Student: What is the target, and where does the binder sit?

Tutor: It is a bacterial YlxP-like protein, possibly just one domain. An antibody Fv covers a helical face and the neighbouring loops. All structures here are computed, and every verdict on binding is a prediction drawn from them, not a measurement.

Student: The target sequence is: MVIGSIVLDLYIPHATSLKEKRMIVRSLKEKLKSKFNVSVSEVGNQDLWQSANIAVVFVSPEKRQTEKIMQSIINFVETNFPDIYINIYKELI

The starting Fv is: VH: EVQLQQSGPELVKPGASVKISCKASGYTFTSYSMNWVKQSHGKNLEWIGLIAPYFGNTRYNQKFKGKATLTVDKSSRTAYMELLSLTSEDSAVYYCARLDLPPFRMDVWGAGTTVTVSS VL: DIQMTQTTSSLSASLGDRVTISCRASQDVGKFLHWYQQKPDGTVNLLIFYASELQSGVPSRFSGSGSGTDYSLTISNLEQEDIATYFCQQNLDVPFTFGGGTKLEIK

Predicted starting complex, target first:
Amino acid sequence: MVIGSIVLDLYIPHATSLKEKRMIVRSLKEKLKSKFNVSVSEVGNQDLWQSANIAVVFVSPEKRQTEKIMQSIINFVETNFPDIYINIYKELI
Amino acid sequence: EVQLQQSGPELVKPGASVKISCKASGYTFTSYSMNWVKQSHGKNLEWIGLIAPYFGNTRYNQKFKGKATLTVDKSSRTAYMELLSLTSEDSAVYYCARLDLPPFRMDVWGAGTTVTVSS
Amino acid sequence: DIQMTQTTSSLSASLGDRVTISCRASQDVGKFLHWYQQKPDGTVNLLIFYASELQSGVPSRFSGSGSGTDYSLTISNLEQEDIATYFCQQNLDVPFTFGGGTKLEIK
């Protein structure tokens, strides 16, 4: 059993309010849950307008498959959110 | 009032290029992506691609890579699409549409630009 | 790519009728399904977003439903101004894709 863990460190320069940031973050979380079998939560910077930390976690039977799913998640986020700057931190547990 | 004003109709010869424009007003131009959609007479709508003006990043439908090039001029709040090596299959109406932030819908569309490639 | 299918390309109905237009996705698109109206003059308007949410300024006789791969647009109490072509669209994943459209005509 391998746990895939991704933290997305987001910069959202076009968000002009906390409400707008939260709506953008919700949409990201909902798209991830619709596309992948993952658990997703905002884990940091909840009170910042232009910043968010999003954790994405899933389980997989083996390391190679886990790495492929992690790369697919990363590619999906980068492809579908071109107006958000994303730093990515990933770990296998 | 959010408005997208597209350039006028184009009549062009096969093999030529055309560049059509979409001028935005009534909102913060750099906060929303601009999308381009093709409609052939009697056919479905096809998403060509988008440009996110804040960073200038583009995403293309693979079908239109090499055919369409998307750019923006932030100072004039204008998006452009250039179509290359035109054939009769490129004769269509081309729409620009703003992709709203949440919920990421195409909430405002231009009136369309008709491109006619003469035989 | 996610394929969107509207099997009914043309539909005739009478004023006051209730009309249902169907849309099927090739995979689960969740709530990322939207409906557009294209008037005969080419004007395109957003009607429904997130499968069932009514866009501001759109009459309440329009409603959307569905989830997963099967979605519907319903127009109750059909009016003359509803003559248009109706398109579903997914934006879960790039490339964004549209259904083939359903042209609505009044008898």
């Amino acid at each position: 059993m391998v746990i895939g863990s991704i933290v997305l460190d987001l910069y959202i320069p076009h968000a002009t309010s906390l409400k707008e940031k939260r709506m953008i973050v919700r949409s990201l979380k909902e798209k991830l849950k619709s596309k992948f079998n993952v658990s997703v939560s905002e884990v940091g910077n909840q009170d910042l307008w232009q910043s968010a930390n999003i954790a994405v976690v899933f389980v997989s039977p083996e390391k190679r498959q886990t790495e492929k799913i992690m790369q697919s998640i990363i590619n999906f986020v980068e492809t579908n959110f071109p107006d958000i700057y994303i730093n990515i931190y990933k770990e296998l547990i | 009032e959010v408005q997208l004003q597209q350039s006028g109709p184009e009549l062009v010869k096969p093999g030529a290029s055309v560049k059509i424009s979409c001028k935005a007003s009534g909102y913060t131009f750099t906060s929303y992506s601009m999308n381009w959609v093709k409609q052939s007479h009697g056919k479905n709508l096809e998403w060509i691609g988008l440009i996110a003006p804040y960073f200038g990043n583009t995403r293309y439908n693979q079908k239109f890579k090499g055919k369409a090039t998307l750019t923006v001029d932030k100072s004039s709040r204008t998006a452009y699409m250039e179509l290359l090596s035109l054939t009769s299959e490129d004769s269509a109406v081309y729409y620009c549409a703003r992709l709203d932030l949440p919920p990421f819908r195409m909430d405002v569309w231009g009136a369309g630009t008709t491109v006619t490639v003469s035989s | 790519d996610i394929q969107m299918t509207q099997t009914t390309s043309s539909l005739s109905a009478s004023l006051g009728d209730r009309v249902t237009i169907s849309c099927r996705a090739s995979q689960d698109v969740g709530k990322f399904l939207h409906w557009y109206q294209q008037k005969p003059d080419g004007t395109v308007n957003l009607l429904i977003f997130y499968a069932s949410e009514l866009q501001s300024g759109v009459p309440s006789r329009f409603s959307g439903s569905g989830s997963g791969t099967d979605y519907s647009l319903t127009i109750s109490n059909l009016e003359q101004e509803d003559i248009a072509t109706y398109f579903c669209q997914q934006n879960l994943d790039v490339p964004f894709t549209f259904g083939g459209g359903t042209k609505l005509e009044i008898k």

Tutor: Numbering runs sequentially along each chain. Binder residues carry VH or VL, and untagged residues are the target's. Each trial is compared with the parent sequence, the best design so far.

Student: The first trial changes VH Pro102 to Val and VL Phe32 to Trp. The proline rests on Met23 and Ile24, the phenylalanine on Glu30, Lys31 and Ser34. Does binding improve, suffer or hold?

Tutor: It likely improves, and both changes enter the parent sequence. Valine keeps the proline's partners, while tryptophan also reaches Ser27 and hydrogen-bonds to Ser34. A broader ring with an NH donor plausibly suits this polar helix, though either change could be responsible.

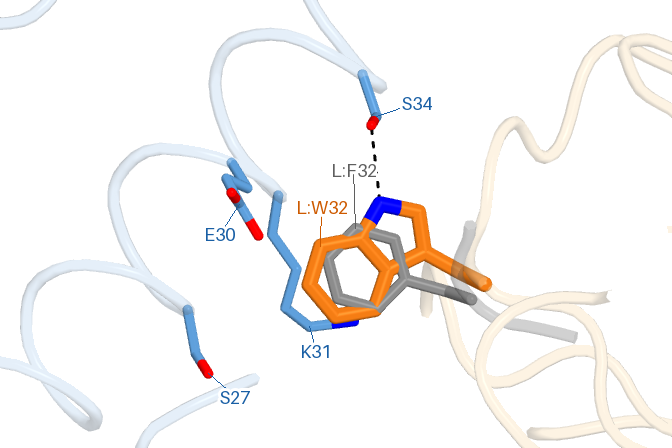
VL Phe32 to Trp beside Ser27, Glu30, Lys31 and Ser34, with the old side chain gray, the new one orange and target residues blue. Throughout, dashed lines are the polar contacts of just the one model drawn; the discussion ignores those that don't recur across predictions.

Student: Could VL Trp32 to His with VL Asp93 to Ser cost some grip? Besides those tryptophan contacts, the aspartate has a salt bridge to Lys35, a hydrogen bond to Asn80 and packing against Phe76.

Tutor: Yes, the predicted grip loosens sharply, and no reliable pose emerges. Shrinking the ring and removing the charge may undo two anchors at once.

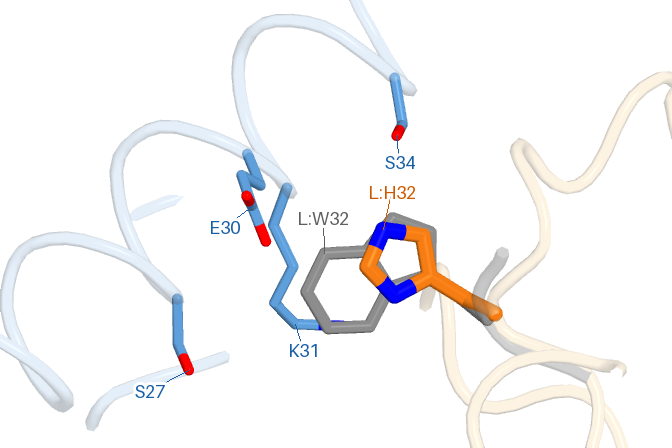
VL Trp32 to His, overlaid on the earlier pose, near Ser27, Glu30, Lys31 and Ser34.

Student: VH Pro103, in CDR-H3, has no lasting target contact. So if I change VH Pro103 to Tyr, does binding go down?

Tutor: No, it is predicted to go up, and the change is kept. Tyrosine makes no lasting contact either, but the VH Val102 backbone now bonds to Ser27 and VH Phe104 regains an earlier contact with Phe81. Removing a rigid proline may let the loop settle.

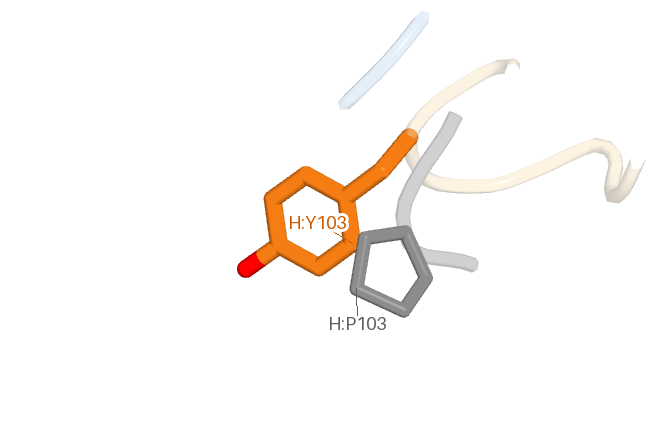
VH Pro103 to Tyr, with no target residue close enough to draw.

Student: Estimate the effect of VL Tyr50 to Asn with VL Val94 to Lys. The tyrosine grazes Glu30; the valine lies against Thr79, its backbone bonded to Asn80.

Tutor: The pair likely impairs binding. Asparagine loses touch with the target, while lysine keeps the valine's contacts and adds more with Asn80, so the contacts don't readily explain the decline.

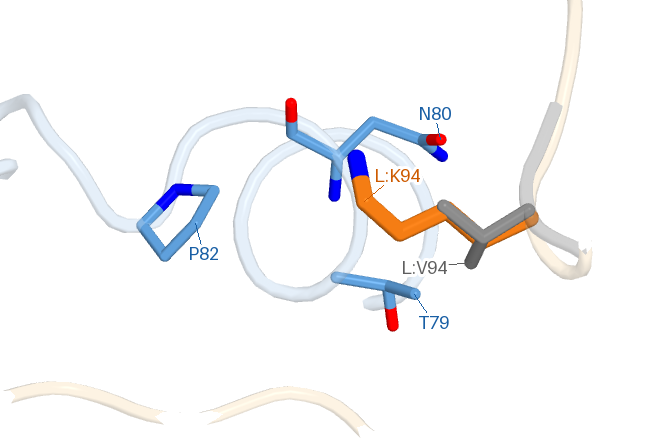
VL Val94 to Lys near Thr79, Asn80 and Pro82.

Student: Could VH Val102 to Gly with VH Tyr103 to Arg weaken the hold? The valine touches Met23 and bonds to Ser27, while the tyrosine has no steady partner.

Tutor: No, the modelled hold tightens, and both changes carry forward. Glycine keeps the backbone bond, and arginine takes over Met23, despite lying near the like-charged Lys19. VH Ser31 gains a hydrogen bond to Glu20, and the VH Tyr54 backbone one to Asp83. A more flexible CDR-H3 may let neighbouring loops seat better.

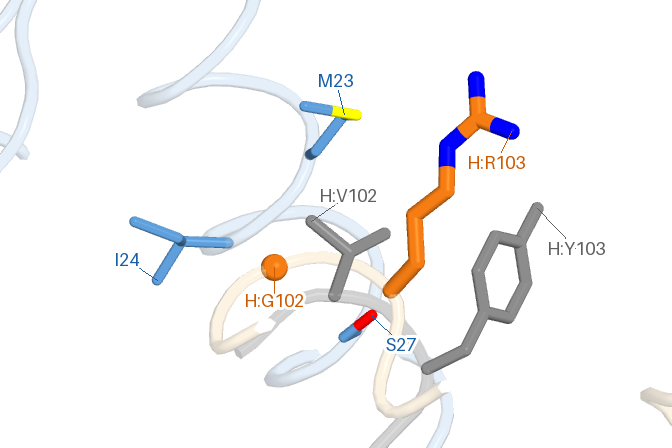
VH Val102 to Gly and VH Tyr103 to Arg near Met23, Ile24 and Ser27.

Student: VH Thr30 brushes His14, and VH Asn57 bonds to the Asp83 backbone. If I introduce VH Thr30 to Asn and VH Asn57 to Ser, does binding drop?

Tutor: No, it is expected to hold steady, so the parent sequence stays. The new asparagine still only brushes His14. Serine keeps the backbone bond and adds one to the Asp83 side chain, suggesting either small polar residue serves.

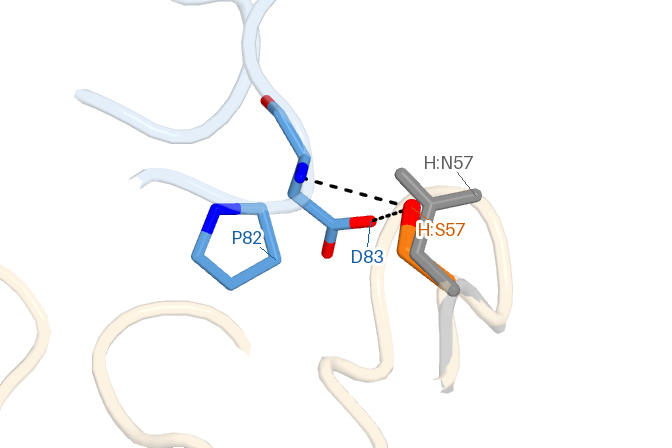
VH Asn57 to Ser beside Pro82 and Asp83.

Student: What do you estimate for VH Tyr54 to Arg with VH Arg103 to Leu? The tyrosine covers Pro13, His14 and Asp83, and the arginine leans on Met23.

Tutor: Binding likely weakens. Leucine keeps Met23, and the new arginine keeps Pro13 and His14 but leaves Asp83, forming no salt bridge. The VH Ser31 bond to Glu20 also goes, so the VH loops may sit less well.

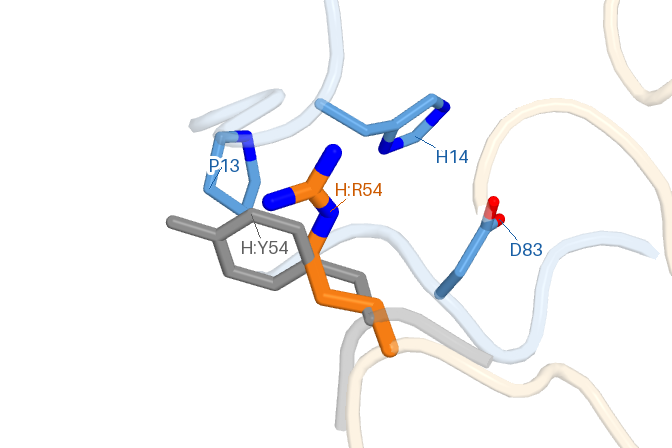
VH Tyr54 to Arg near Pro13, His14 and Asp83.

Student: Could VH Arg103 to Pro with VH Met106 to Leu cost any grip? Only the arginine has a steady contact, with Met23.

Tutor: Yes, the computed grip loosens. Neither newcomer holds the target, and the bonds from VH Ser31 to Glu20 and VH Tyr54 to Asp83 disappear. Proline may stiffen the loop unhelpfully, which fits the earlier gain on replacing it.

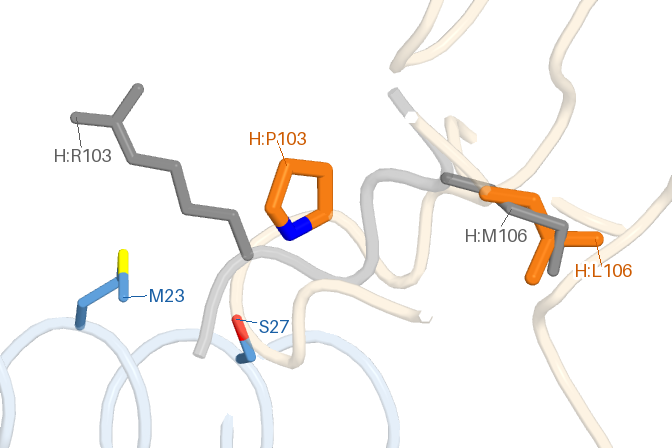
VH Arg103 to Pro and VH Met106 to Leu, with Met23 and Ser27.

Student: If I make VH Pro53 to Asn and VL Leu92 to Tyr, does binding fall? The proline skims Asp83; the leucine nestles against Lys31, Ser34 and Lys35, with a backbone bond to Lys31.

Tutor: Yes, predicted binding drops steeply, leaving no trustworthy pose to inspect. Tyrosine may be too bulky against the helix, or CDR-H2 may need its proline for shape.

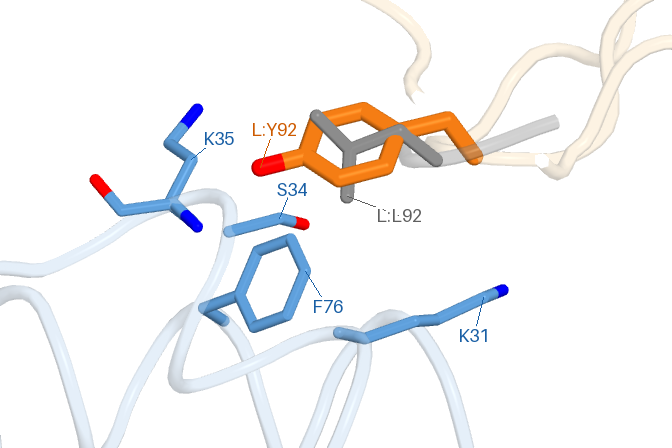
VL Leu92 to Tyr near Lys31, Ser34, Lys35 and Phe76.

Student: Estimate what VH Gly102 to Pro with VL Trp32 to Phe does. The glycine bonds to Ser27; the tryptophan spans Ser27, Glu30 and Lys31 and bonds to Ser34.

Tutor: Restoring these starting residues likely impairs binding. Proline keeps the bond and adds packing on Glu20, Met23 and Ile24, but phenylalanine retains only Glu30 and Lys31. The extra packing apparently cannot offset a smaller ring, a stiffer loop, or both.

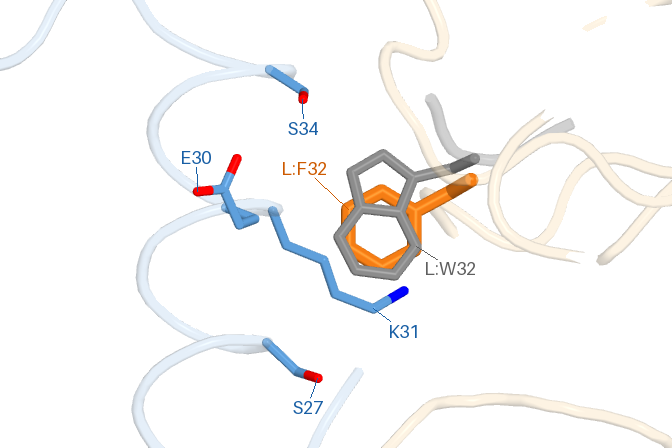
VL Trp32 to Phe beside Ser27, Glu30, Lys31 and Ser34.

Student: Could VH Asn57 to Ser with VH Arg59 to Ser loosen things? The asparagine bonds to the Asp83 backbone, the arginine to the backbones of Glu78 and Thr79.

Tutor: No, the predicted grip stays about as before, and the parent sequence stands. VH Ser59 keeps only the Thr79 bond, while VH Ser57 fits against Pro82 and bonds further to Asp83, perhaps compensating.

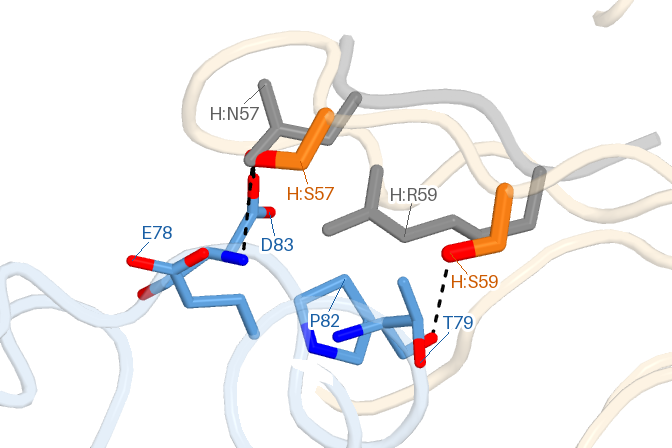
VH Asn57 to Ser and VH Arg59 to Ser near Glu78, Thr79, Pro82 and Asp83.

Student: VH Leu50 just reaches Pro82, and VH Pro53 just reaches Asp83. With VH Leu50 to Val and VH Pro53 to Leu, does binding go down?

Tutor: Yes, it is expected to drop. Valine still grazes Pro82, the new leucine has no steady contact, and VH Phe55 and VH Asn57 lose their bonds to Asp83. These marginal positions may support the shape of CDR-H2.

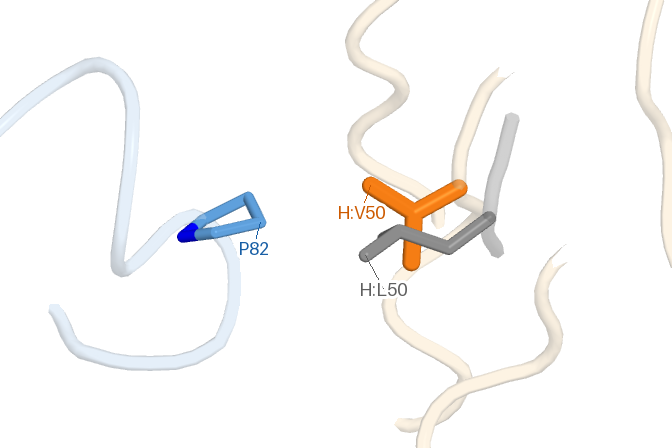
VH Leu50 to Val beside Pro82.

Student: Judge VH Tyr54 to Leu with VH Gly102 to Ser. The tyrosine touches Pro13, His14 and Asp83, and the glycine bonds to Ser27.

Tutor: The pair likely maintains binding and is not adopted. Leucine keeps Pro13 and His14 but gives up Asp83, while serine keeps the bond and adds Met23 and Ile24. Both may be tolerated, or a gain may mask a loss.

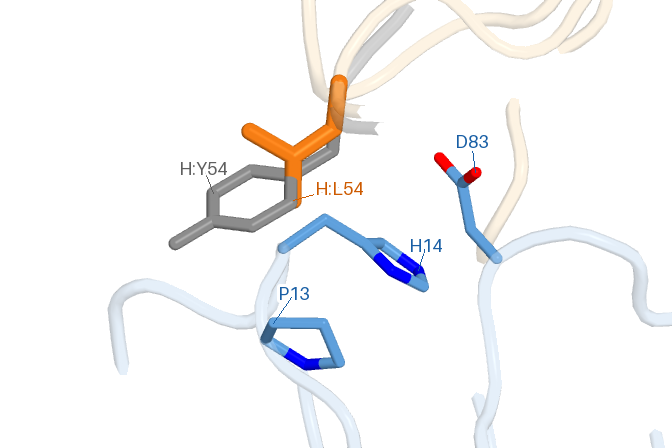
VH Tyr54 to Leu near Pro13, His14 and Asp83.

Student: Could VH Asn57 to Tyr with VH Phe104 to Glu cost grip? The asparagine bonds to Asp83, and the phenylalanine sits among Ser27, Lys31 and Phe81.

Tutor: Yes, the modelled grip loosens greatly. Tyrosine lies on Pro82 and Asp83 without the bond. Glutamate bonds to Ser27 and forms a salt bridge with Lys31, but abandons Phe81, while VH Gly102 and VL Trp32 lose their hydrogen bonds. Burying a charge in place of a ring is probably costly, though the tyrosine may contribute.

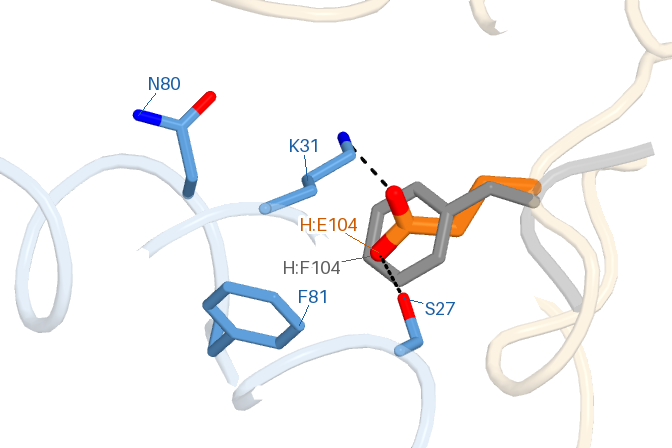
VH Phe104 to Glu among Ser27, Lys31, Asn80 and Phe81.

Student: If I introduce VH Arg103 to Ser and VL Phe96 to Leu, does binding go down? The arginine touches Met23, and the phenylalanine skims Asn80.

Tutor: No, it is predicted to hold steady, so the parent sequence remains. Serine still touches Met23, and leucine has no steady contact. The arginine's charge therefore seems dispensable.

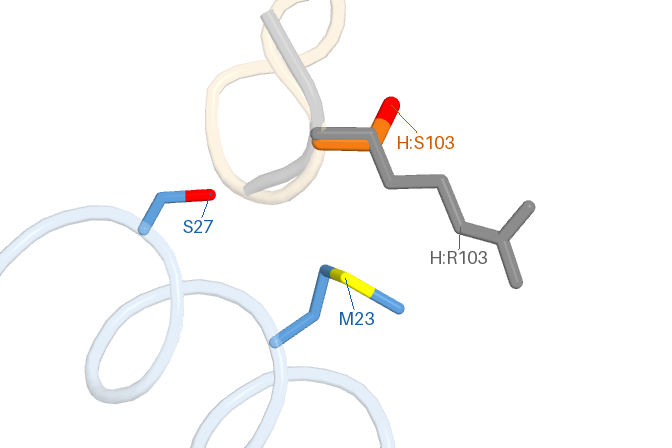
VH Arg103 to Ser near Met23 and Ser27.

Student: Which design is best overall?

Tutor: The one carrying VH Pro102 to Gly, VH Pro103 to Arg and VL Phe32 to Trp, predicted to bind far better than the start.

Its sequence is: VH: EVQLQQSGPELVKPGASVKISCKASGYTFTSYSMNWVKQSHGKNLEWIGLIAPYFGNTRYNQKFKGKATLTVDKSSRTAYMELLSLTSEDSAVYYCARLDLGRFRMDVWGAGTTVTVSS VL: DIQMTQTTSSLSASLGDRVTISCRASQDVGKWLHWYQQKPDGTVNLLIFYASELQSGVPSRFSGSGSGTDYSLTISNLEQEDIATYFCQQNLDVPFTFGGGTKLEIK

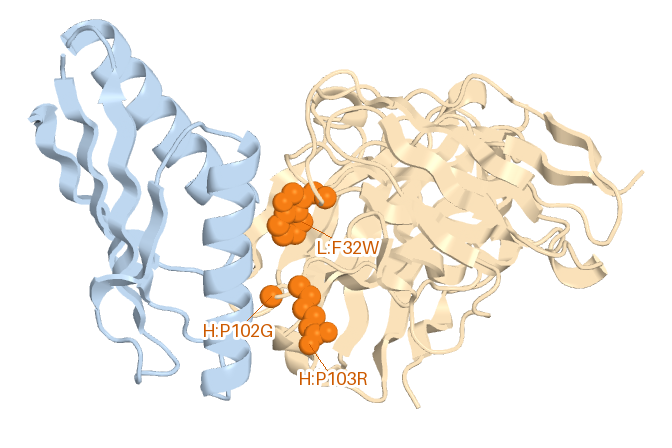
The whole final complex, target pale blue and binder pale orange, with side chains that differ from the start as orange spheres.

Student: So what does this target want from a binder?

Tutor: Along the helix from Ser27 to Lys35, the predictions favor tryptophan at VL 32, leucine at VL 92, an acid at VL 93 facing Lys35, and an aromatic ring at VH 104 reaching Phe81. In CDR-H3, they favor a small residue at VH 102 with its backbone bonded to Ser27, and no proline at VH 103.

Around Pro13, Pro82 and Asp83, they favor a ring or leucine at VH 54 and a small polar residue at VH 57, with VH Pro53 left intact. Most of these preferences come from paired changes, so individual credit is uncertain. The changes to avoid appear to be a charge at VH 104, extra bulk at VL 92 and a smaller ring at VL 32.